The target was the probable endolytic peptidoglycan transglycosylase RlpA from Cytophagales.

Target sequence: MSYSAFFAGLTALLALSSPSGSESAPDDSFVGEASYYSARFEGKKTAFGEIFCNKHFTAAHRTFAYNTLLEVINLKNGKSVVVRVNDRGPWTKRRMIDISQAAARKLGLMSAGTGSVKVRVVGEDGTLFEKEKNALSAVFHAGMN

Starting minibinder: QNSSIYTIILLISQDEDFPSMEDKDIDESIEYFKKVNIGGKKLSPEEVKIAKKYLRKARDEQKKQKKKKQ

Backbone model:
């Protein structure tokens, strides 16, 4: 088995985790405004007691549980990223989610400062749901033949 | 296998700077996840070994692909 194919497939899996689907998935996605943390938050404690670090792929949300995994999709450019909830907020009604700068850079959000995103829960308690792993695994094997 | 490994590999390897990471940077990223105890569960020594091996090979492969594109 070629591990090169595995790693190339892992990169492609992020691009494929946003299926343009007629899949009969329930309407468990959420649309709203995203922004990213300023550098002044570096090293400060999050609401869940972690030390915030902009280089990690993390998010703040008002109600999702600690260690929820979210796929965040930038609706203007179609880019996506997976983030882990490790903080509370934002506390303004206008914004749904704040993300780390690493996540915002991957998402193509840095220059605009804010943007419309779609958020989908893809895991809980730090663990991807089995259907997300199965879908990614199936695409990996099929795509690397 | 262990779904925490999939999560850690995904979260580390999606970084745009990942192909430029040195071995020490990969190791520090894994240590971060050991400290935050994702899922209330400690990574086993075998899981750490597996994650290191996959991430280093992925980094090297992506670095090679980047050079070939030039």

Every structure and every change in binding here came from prediction, and none from measurement.

## Candidate 1

From the prediction, we can flag Thr7 to Ser, Tyr32 to Glu and Gly39 to Arg as probably far looser than the baseline, our starting design. No reliable pose emerged. Thr7, in the binder's first helix, had touched target Leu69 and hydrogen-bonded to the target's Gly126 backbone. Tyr32, in the second helix, had hydrogen-bonded to target Glu50 and Arg84, and loop residue Gly39 had paired backbones with target Asp125. Losing a methyl, a ring or glycine's flexibility could each have hurt.

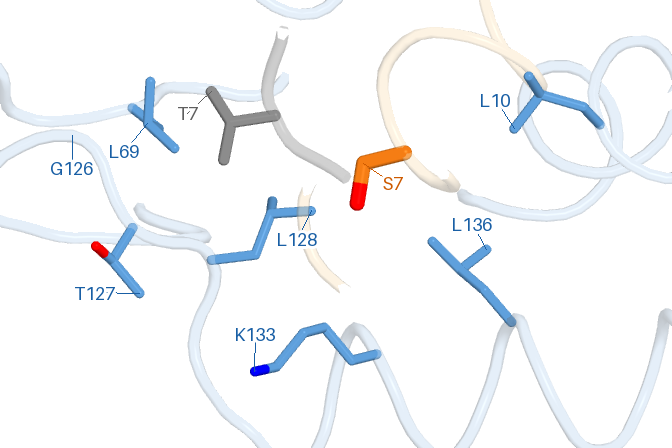
Thr7 to Ser is overlaid on the earlier pose, with the old side chain gray, the new one orange and target residues, including Leu69 and Gly126, blue. Throughout, dashed lines are the polar contacts of just the one model drawn; only those that persist from model to model count as bonds in the text.

## Candidate 2

The predicted effect of Gln14 to Met and Glu61 to Asp was much weaker binding. The binder found no dependable placement. Its first-helix Gln14 had rested against target Phe57 and Val81 and hydrogen-bonded to the target's Val82 backbone, a bond methionine cannot readily reproduce. The other replacement shortened a third-helix side chain that had reached target Ser4.

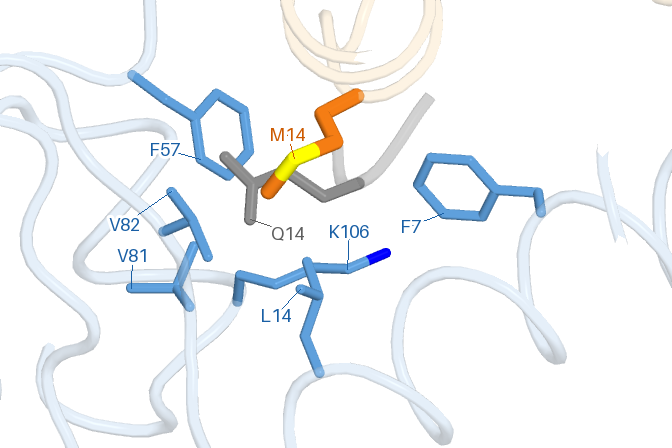
Gln14 to Met is shown with target Phe57, Val81 and Val82.

## Candidate 3

For Gln14 to Tyr with Glu16 to Trp, the computed result was a large loss of binding. The pose became uncertain. Binder Glu16, in the loop after the first helix, had formed a salt bridge with target Arg105. Two bulky rings replaced flexible polar groups, perhaps crowding the interface.

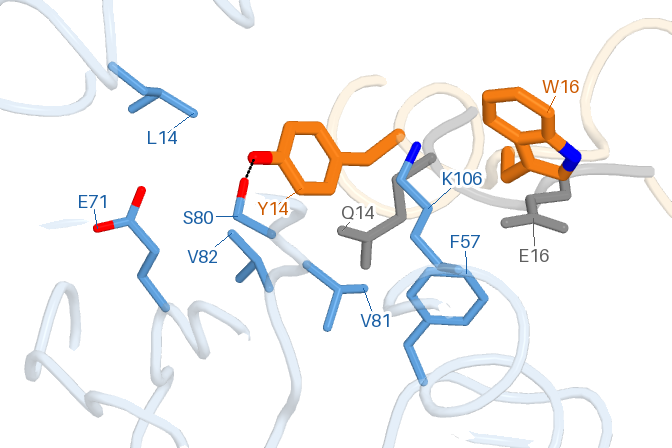
Gln14 to Tyr and Glu16 to Trp appear with target Phe57, Val82 and Lys106.

## Candidate 4

So here was the deal with Glu16 to Ile, Tyr32 to Phe and Lys57 to Arg: predicted binding was about the same, and the baseline stayed.

Binder Ile16 lost the salt bridge but still touched target Arg105 and Lys106. Binder Phe32 gave up the hydroxyl's hydrogen bonds yet lay against target Glu50 and His56. Third-helix Arg57 let go of target Tyr3, while binder Gln14 gained a backbone hydrogen bond with target Lys106. The lost bonds were apparently dispensable, or were compensated.

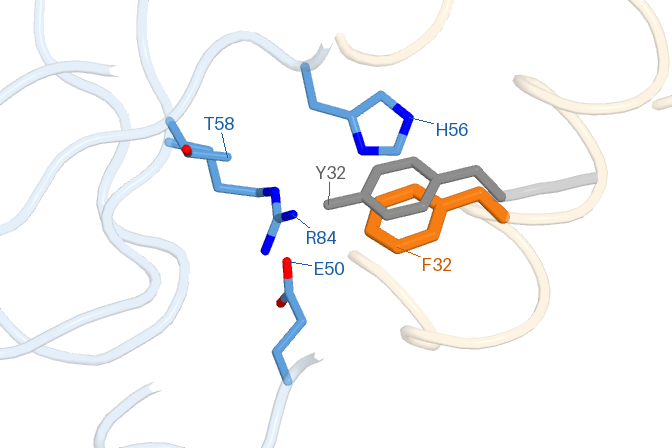
Tyr32 to Phe is shown with target Glu50, His56 and Arg84.

## Candidate 5

Once Asp17 to Gln, Tyr32 to Leu and Glu61 to Ile were introduced, the binder became far weaker in the prediction. It had no convincing pose. Its loop residue Asp17 had formed a salt bridge with target Arg105, which neutral glutamine cannot do. Leucine also lacked the flat ring that binder Tyr32 had laid against target His56. Neither loss was isolated.

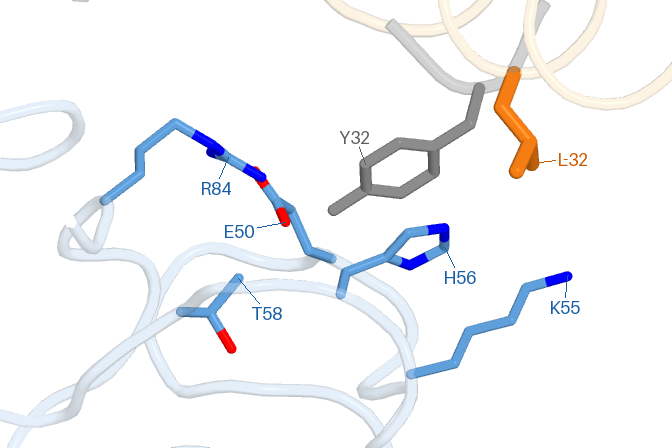
Tyr32 to Leu is overlaid on the earlier pose beside target Glu50, His56 and Arg84.

## Candidate 6

After Tyr6 to Trp, Gln14 to Phe and Tyr32 to Ser, the binder was expected to bind much more loosely. Its position could not be established. Binder Tyr6, in the first helix, had leaned on target Lys133. Enlarging that ring came with removing the amide at binder position 14 and the ring at 32, leaving several plausible causes.

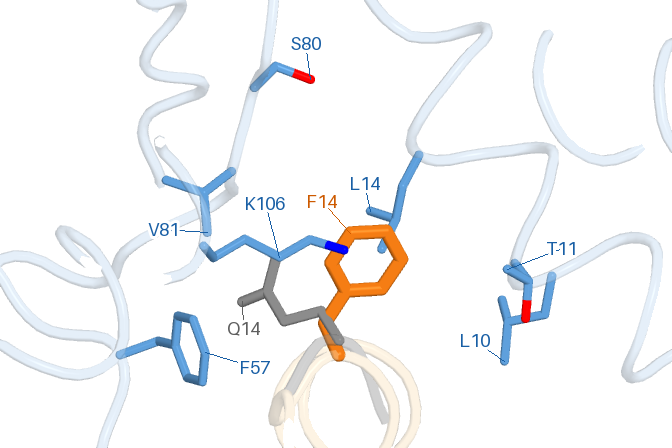
Gln14 to Phe is superimposed on the earlier pose near target Phe57 and Val81.

## Candidate 7

As modelled, we can flag Tyr6 to Arg, Asp17 to Asn and Lys57 to Glu as probably far looser than the baseline. No trustworthy complex formed. Arginine may have been repelled by target Lys133, asparagine lacked the charge to pair with target Arg105, and glutamate reversed a charge beside target Tyr3.

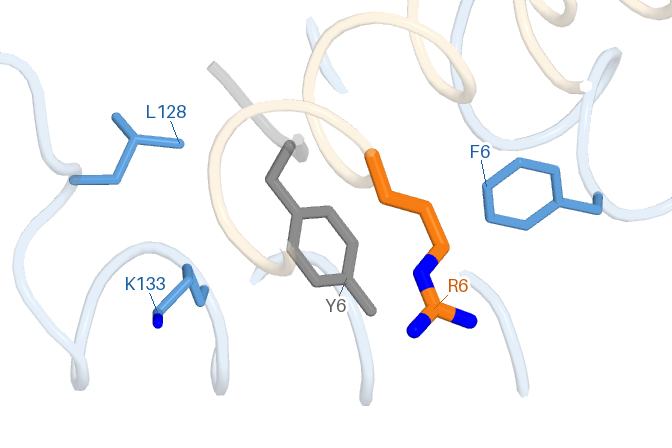
Tyr6 to Arg is overlaid on the earlier pose with target Phe6, Leu128 and Lys133.

## Candidate 8

The predicted effect of Ser3 to Pro, Leu10 to Ile and Ala58 to Leu was stronger binding. All were carried into a new baseline.

Near the start of the first helix, where proline is often tolerated, Pro3 kept target Thr127 but released target Lys133. Binder Ile10 kept target Val82 and exchanged target Leu14 and Leu128 for Leu10 and Leu13. In the third helix, Leu58 retained target Phe7 and also reached target Leu10. Binder Tyr54 gained a hydrogen bond to the target's Phe6 backbone, while binder Ile38 left target Gly126. A closer fit to the target's hydrophobic amino-terminal helix may have helped.

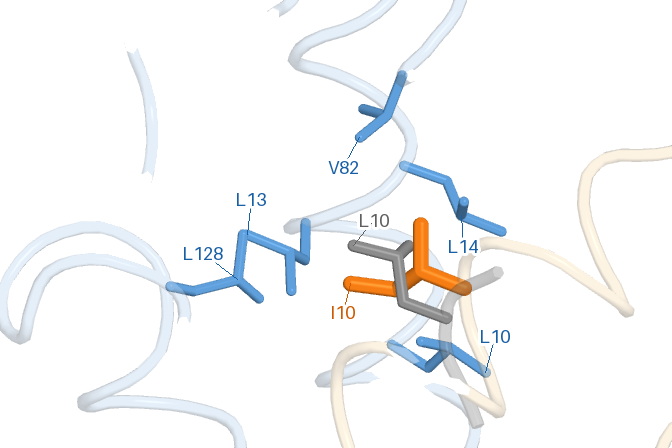
Leu10 to Ile is shown among target Leu10, Leu13, Leu14, Val82 and Leu128.

## Candidate 9

For Leu11 to Val with Tyr32 to Leu, computed binding fell far below the baseline. The pose was unreliable. Binder Leu11, in the first helix, had packed against target Val82, which shorter valine might not reach. Binder position 32 again lost its ring, and only phenylalanine had appeared there without a predicted loss.

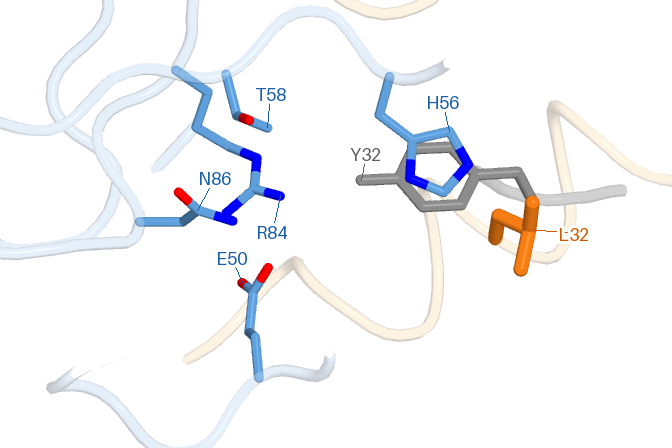
Tyr32 to Leu appears with target Glu50, His56 and Arg84.

## Candidate 10

Here was the deal with Pro3 to Trp, Gln14 to Leu and Ile38 to Leu: predicted binding was much worse. No arrangement was convincing. Binder Pro3 had touched target Thr127, and loop residue Ile38 had met target Asn67 and Arg84. Leucine at binder position 14 could not offer glutamine's hydrogen bond to target Val82, a recurring suspect.

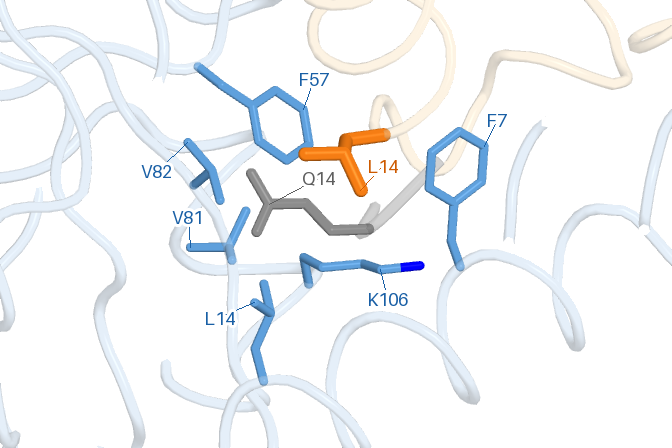
Gln14 to Leu is drawn with target Phe57, Val81 and Val82.

## Candidate 11

Once Phe33 to Tyr and Val36 to Leu were introduced, the binder became tighter in the prediction. Both second-helix replacements joined the baseline.

Binder Phe33 had only grazed target Arg84, and tyrosine also brushed target His56 and Phe57. Binder Leu36 met target Glu50, as valine had. Meanwhile, binder Tyr32 lost its bond to target Glu50, Tyr54 its bond to target Phe6, and Leu58 its contact with target Leu10. These contacts did not explain the gain, though leucine generally suits a helix better than valine.

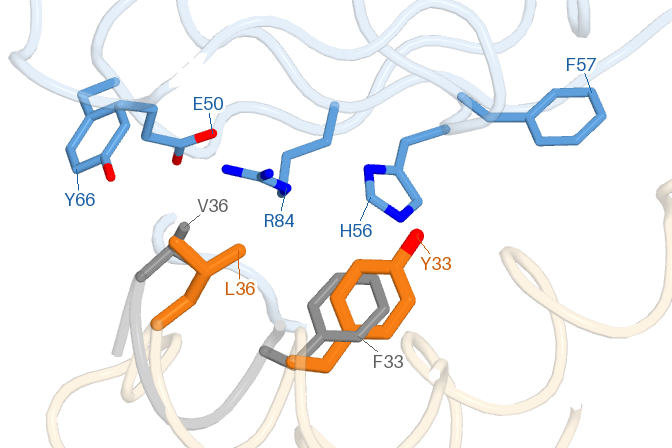
Val36 to Leu and Phe33 to Tyr appear with target Glu50, His56, Phe57 and Arg84.

## Candidate 12

After Ser13 to Pro, Ile50 to Val and Glu61 to Gln, the binder was expected to bind far more loosely. None of the old residues had held a steady contact. First-helix Pro13 now met target Phe57, while third-helix Val50 and Gln61 grazed target Phe140 and Gly143, respectively.

The pose moved, and binder Thr7 traded target Leu69 and Gly126 for a hydrogen bond to the target's Leu128 backbone. Proline may have distorted the helix just before binder Gln14.

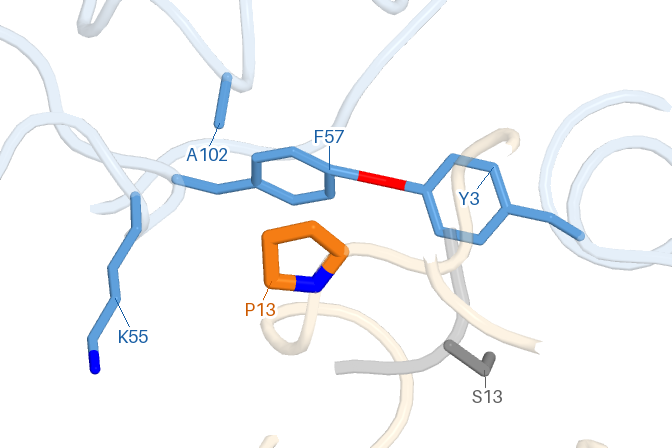
Ser13 to Pro is shown near target Lys55 and Phe57, with the old binder laid onto the new pose.

## Candidate 13

From the prediction, we can flag Ile10 to Ala and Tyr54 to Leu as probably looser than the baseline. There, binder Ile10 had nestled against target Leu14, Val82 and Leu128, whereas alanine held no steady contact. Neither did the old or new residue at third-helix position 54. Binder Ile38 gained target Asn67, but binder Gly39 lost its bond to target Asp125. Lost hydrophobic packing was a plausible cause.

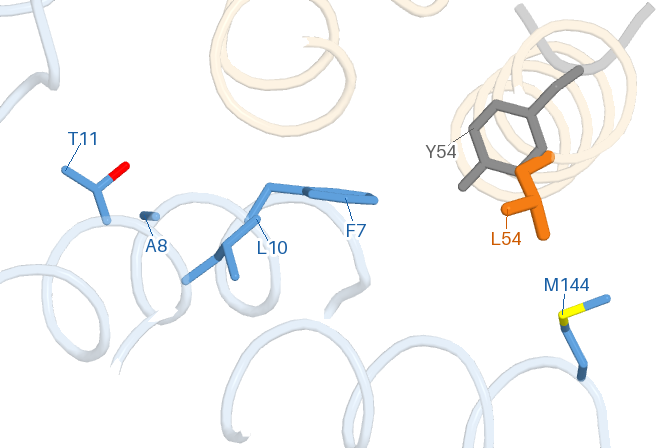
Tyr54 to Leu is drawn with target Phe7, Leu10 and Met144.

## Candidate 14

The predicted effect of Leu11 to Met, Gln14 to Arg and Leu36 to Tyr was much weaker binding. No credible pose remained. Binder Leu11 and Gln14 had both engaged target Val82, and longer side chains may have fitted poorly against that strand. Tyrosine also added bulk beside target Glu50.

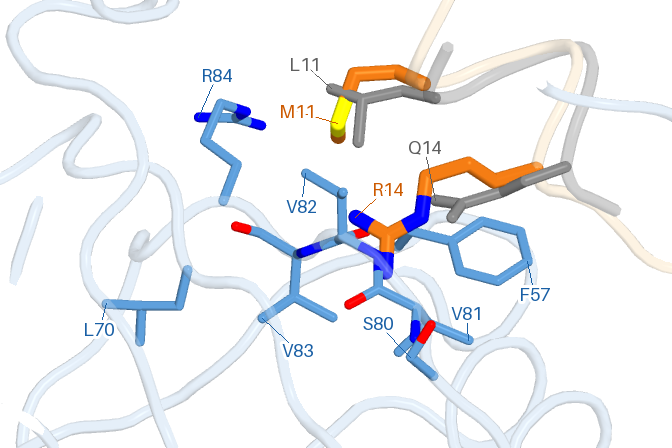
Gln14 to Arg and Leu11 to Met are overlaid on the earlier pose near target Phe57, Val81 and Val82.

## Candidate 15

For Leu36 to Phe with Leu58 to Met, the computed result was a large loss of binding. Binder Phe36 still touched target Glu50, and Met58 reached target Met144 where leucine had by then lacked a steady partner. The pose shifted, however. Binder Gly39 gave up target Asp125, and the loop hydrogen-bonded to target Gly126 and Thr127 instead. The larger ring may have displaced it.

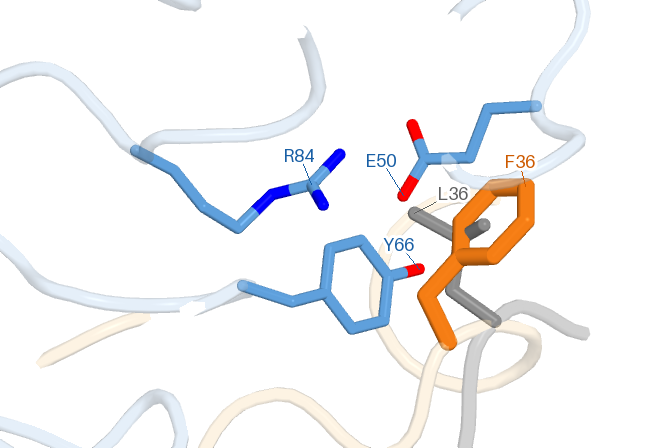
Leu36 to Phe is shown with target Glu50, Tyr66 and Arg84.

## Candidate 16

The deal with Gln14 to Lys and Tyr54 to His was that predicted binding got much worse. The binder's placement became doubtful. Its Tyr54 had no steady contact to lose, so suspicion fell on position 14. Lysine can donate hydrogen bonds, but its charge and reach may not suit the site by target Phe57 and Val82.

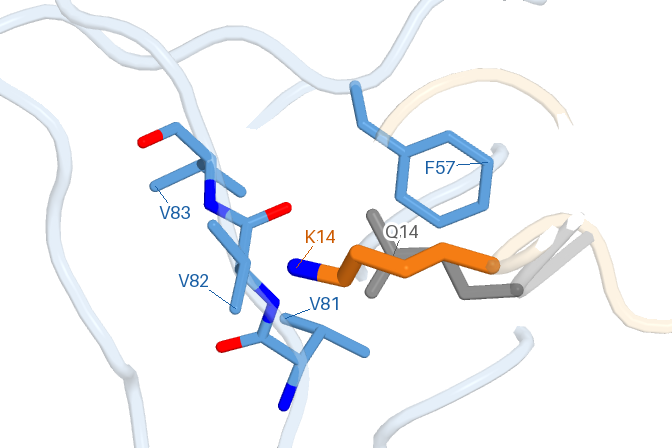
Gln14 to Lys is superimposed on the earlier pose beside target Phe57 and Val82.

## Candidate 17

Once Ser29 to His, Ile38 to Leu and Lys53 to Glu were introduced, the binder became tighter in the prediction, and all were kept.

Second-helix His29 brushed target Lys55 and His56, where serine had made no steady contact. Binder Ile38 had only skimmed target Asn67, Arg84, Asp125 and Gly126, whereas leucine settled against Gly126. Third-helix position 53 still lacked a stable partner, and binder Tyr32 regained its bond to target Glu50. Better loop seating may have contributed. This leucine had also appeared in candidate 10, suggesting that the loss there came from its companions.

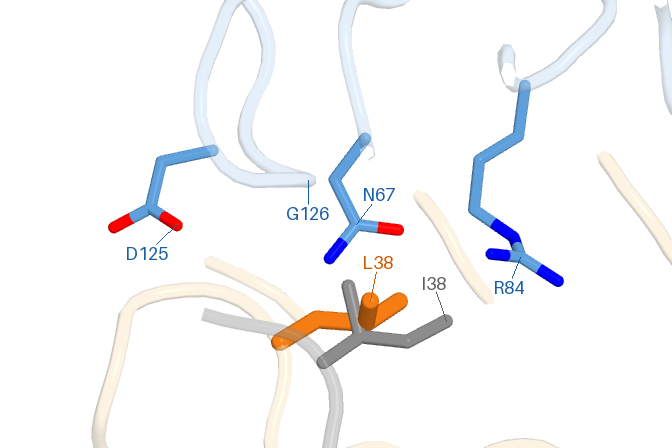
Ile38 to Leu is drawn with target Asn67, Arg84, Asp125 and Gly126.

## What the predictions favored

Candidate 17, which built on candidates 8 and 11, was the best overall. It had a confidently modelled interface and was predicted to bind far better than the start.

Final sequence: QNPSIYTIIILISQDEDFPSMEDKDIDEHIEYYKKLNLGGKKLSPEEVKIAKEYLRKLRDEQKKQKKKKQ

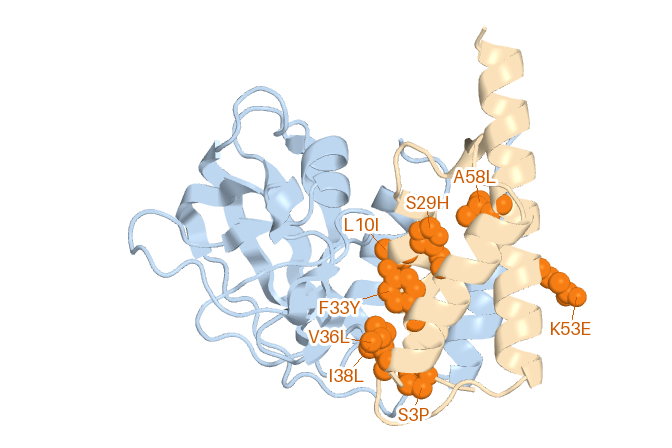
The final complex shows the target in pale blue, the binder in pale orange and side chains that differ from the start as orange spheres.

Because replacements always came in groups, these preferences were inferences. On the binder's first helix, the predictions favored hydrophobic Ile10 and Leu11 against target Val82, with Gln14 hydrogen-bonding to that residue's backbone. Every candidate that replaced Gln14 fared far worse. Binder Thr7 held target Leu69 and Gly126, with Pro3 on target Thr127 and Tyr6 on target Lys133.

On the second helix, they favored an aromatic ring at position 32 against target His56, with the hydroxyl apparently optional, and leucine at 36 against target Glu50. In the following loop, they favored Leu38 on target Gly126 and Gly39 pairing backbones with target Asp125.

The predictions argued against shrinking binder positions 10 or 11, removing the ring at 32, adding one at 36, neutralizing Asp17 or putting proline late in the first helix. New contacts did not compensate in the candidates whose pose shifted.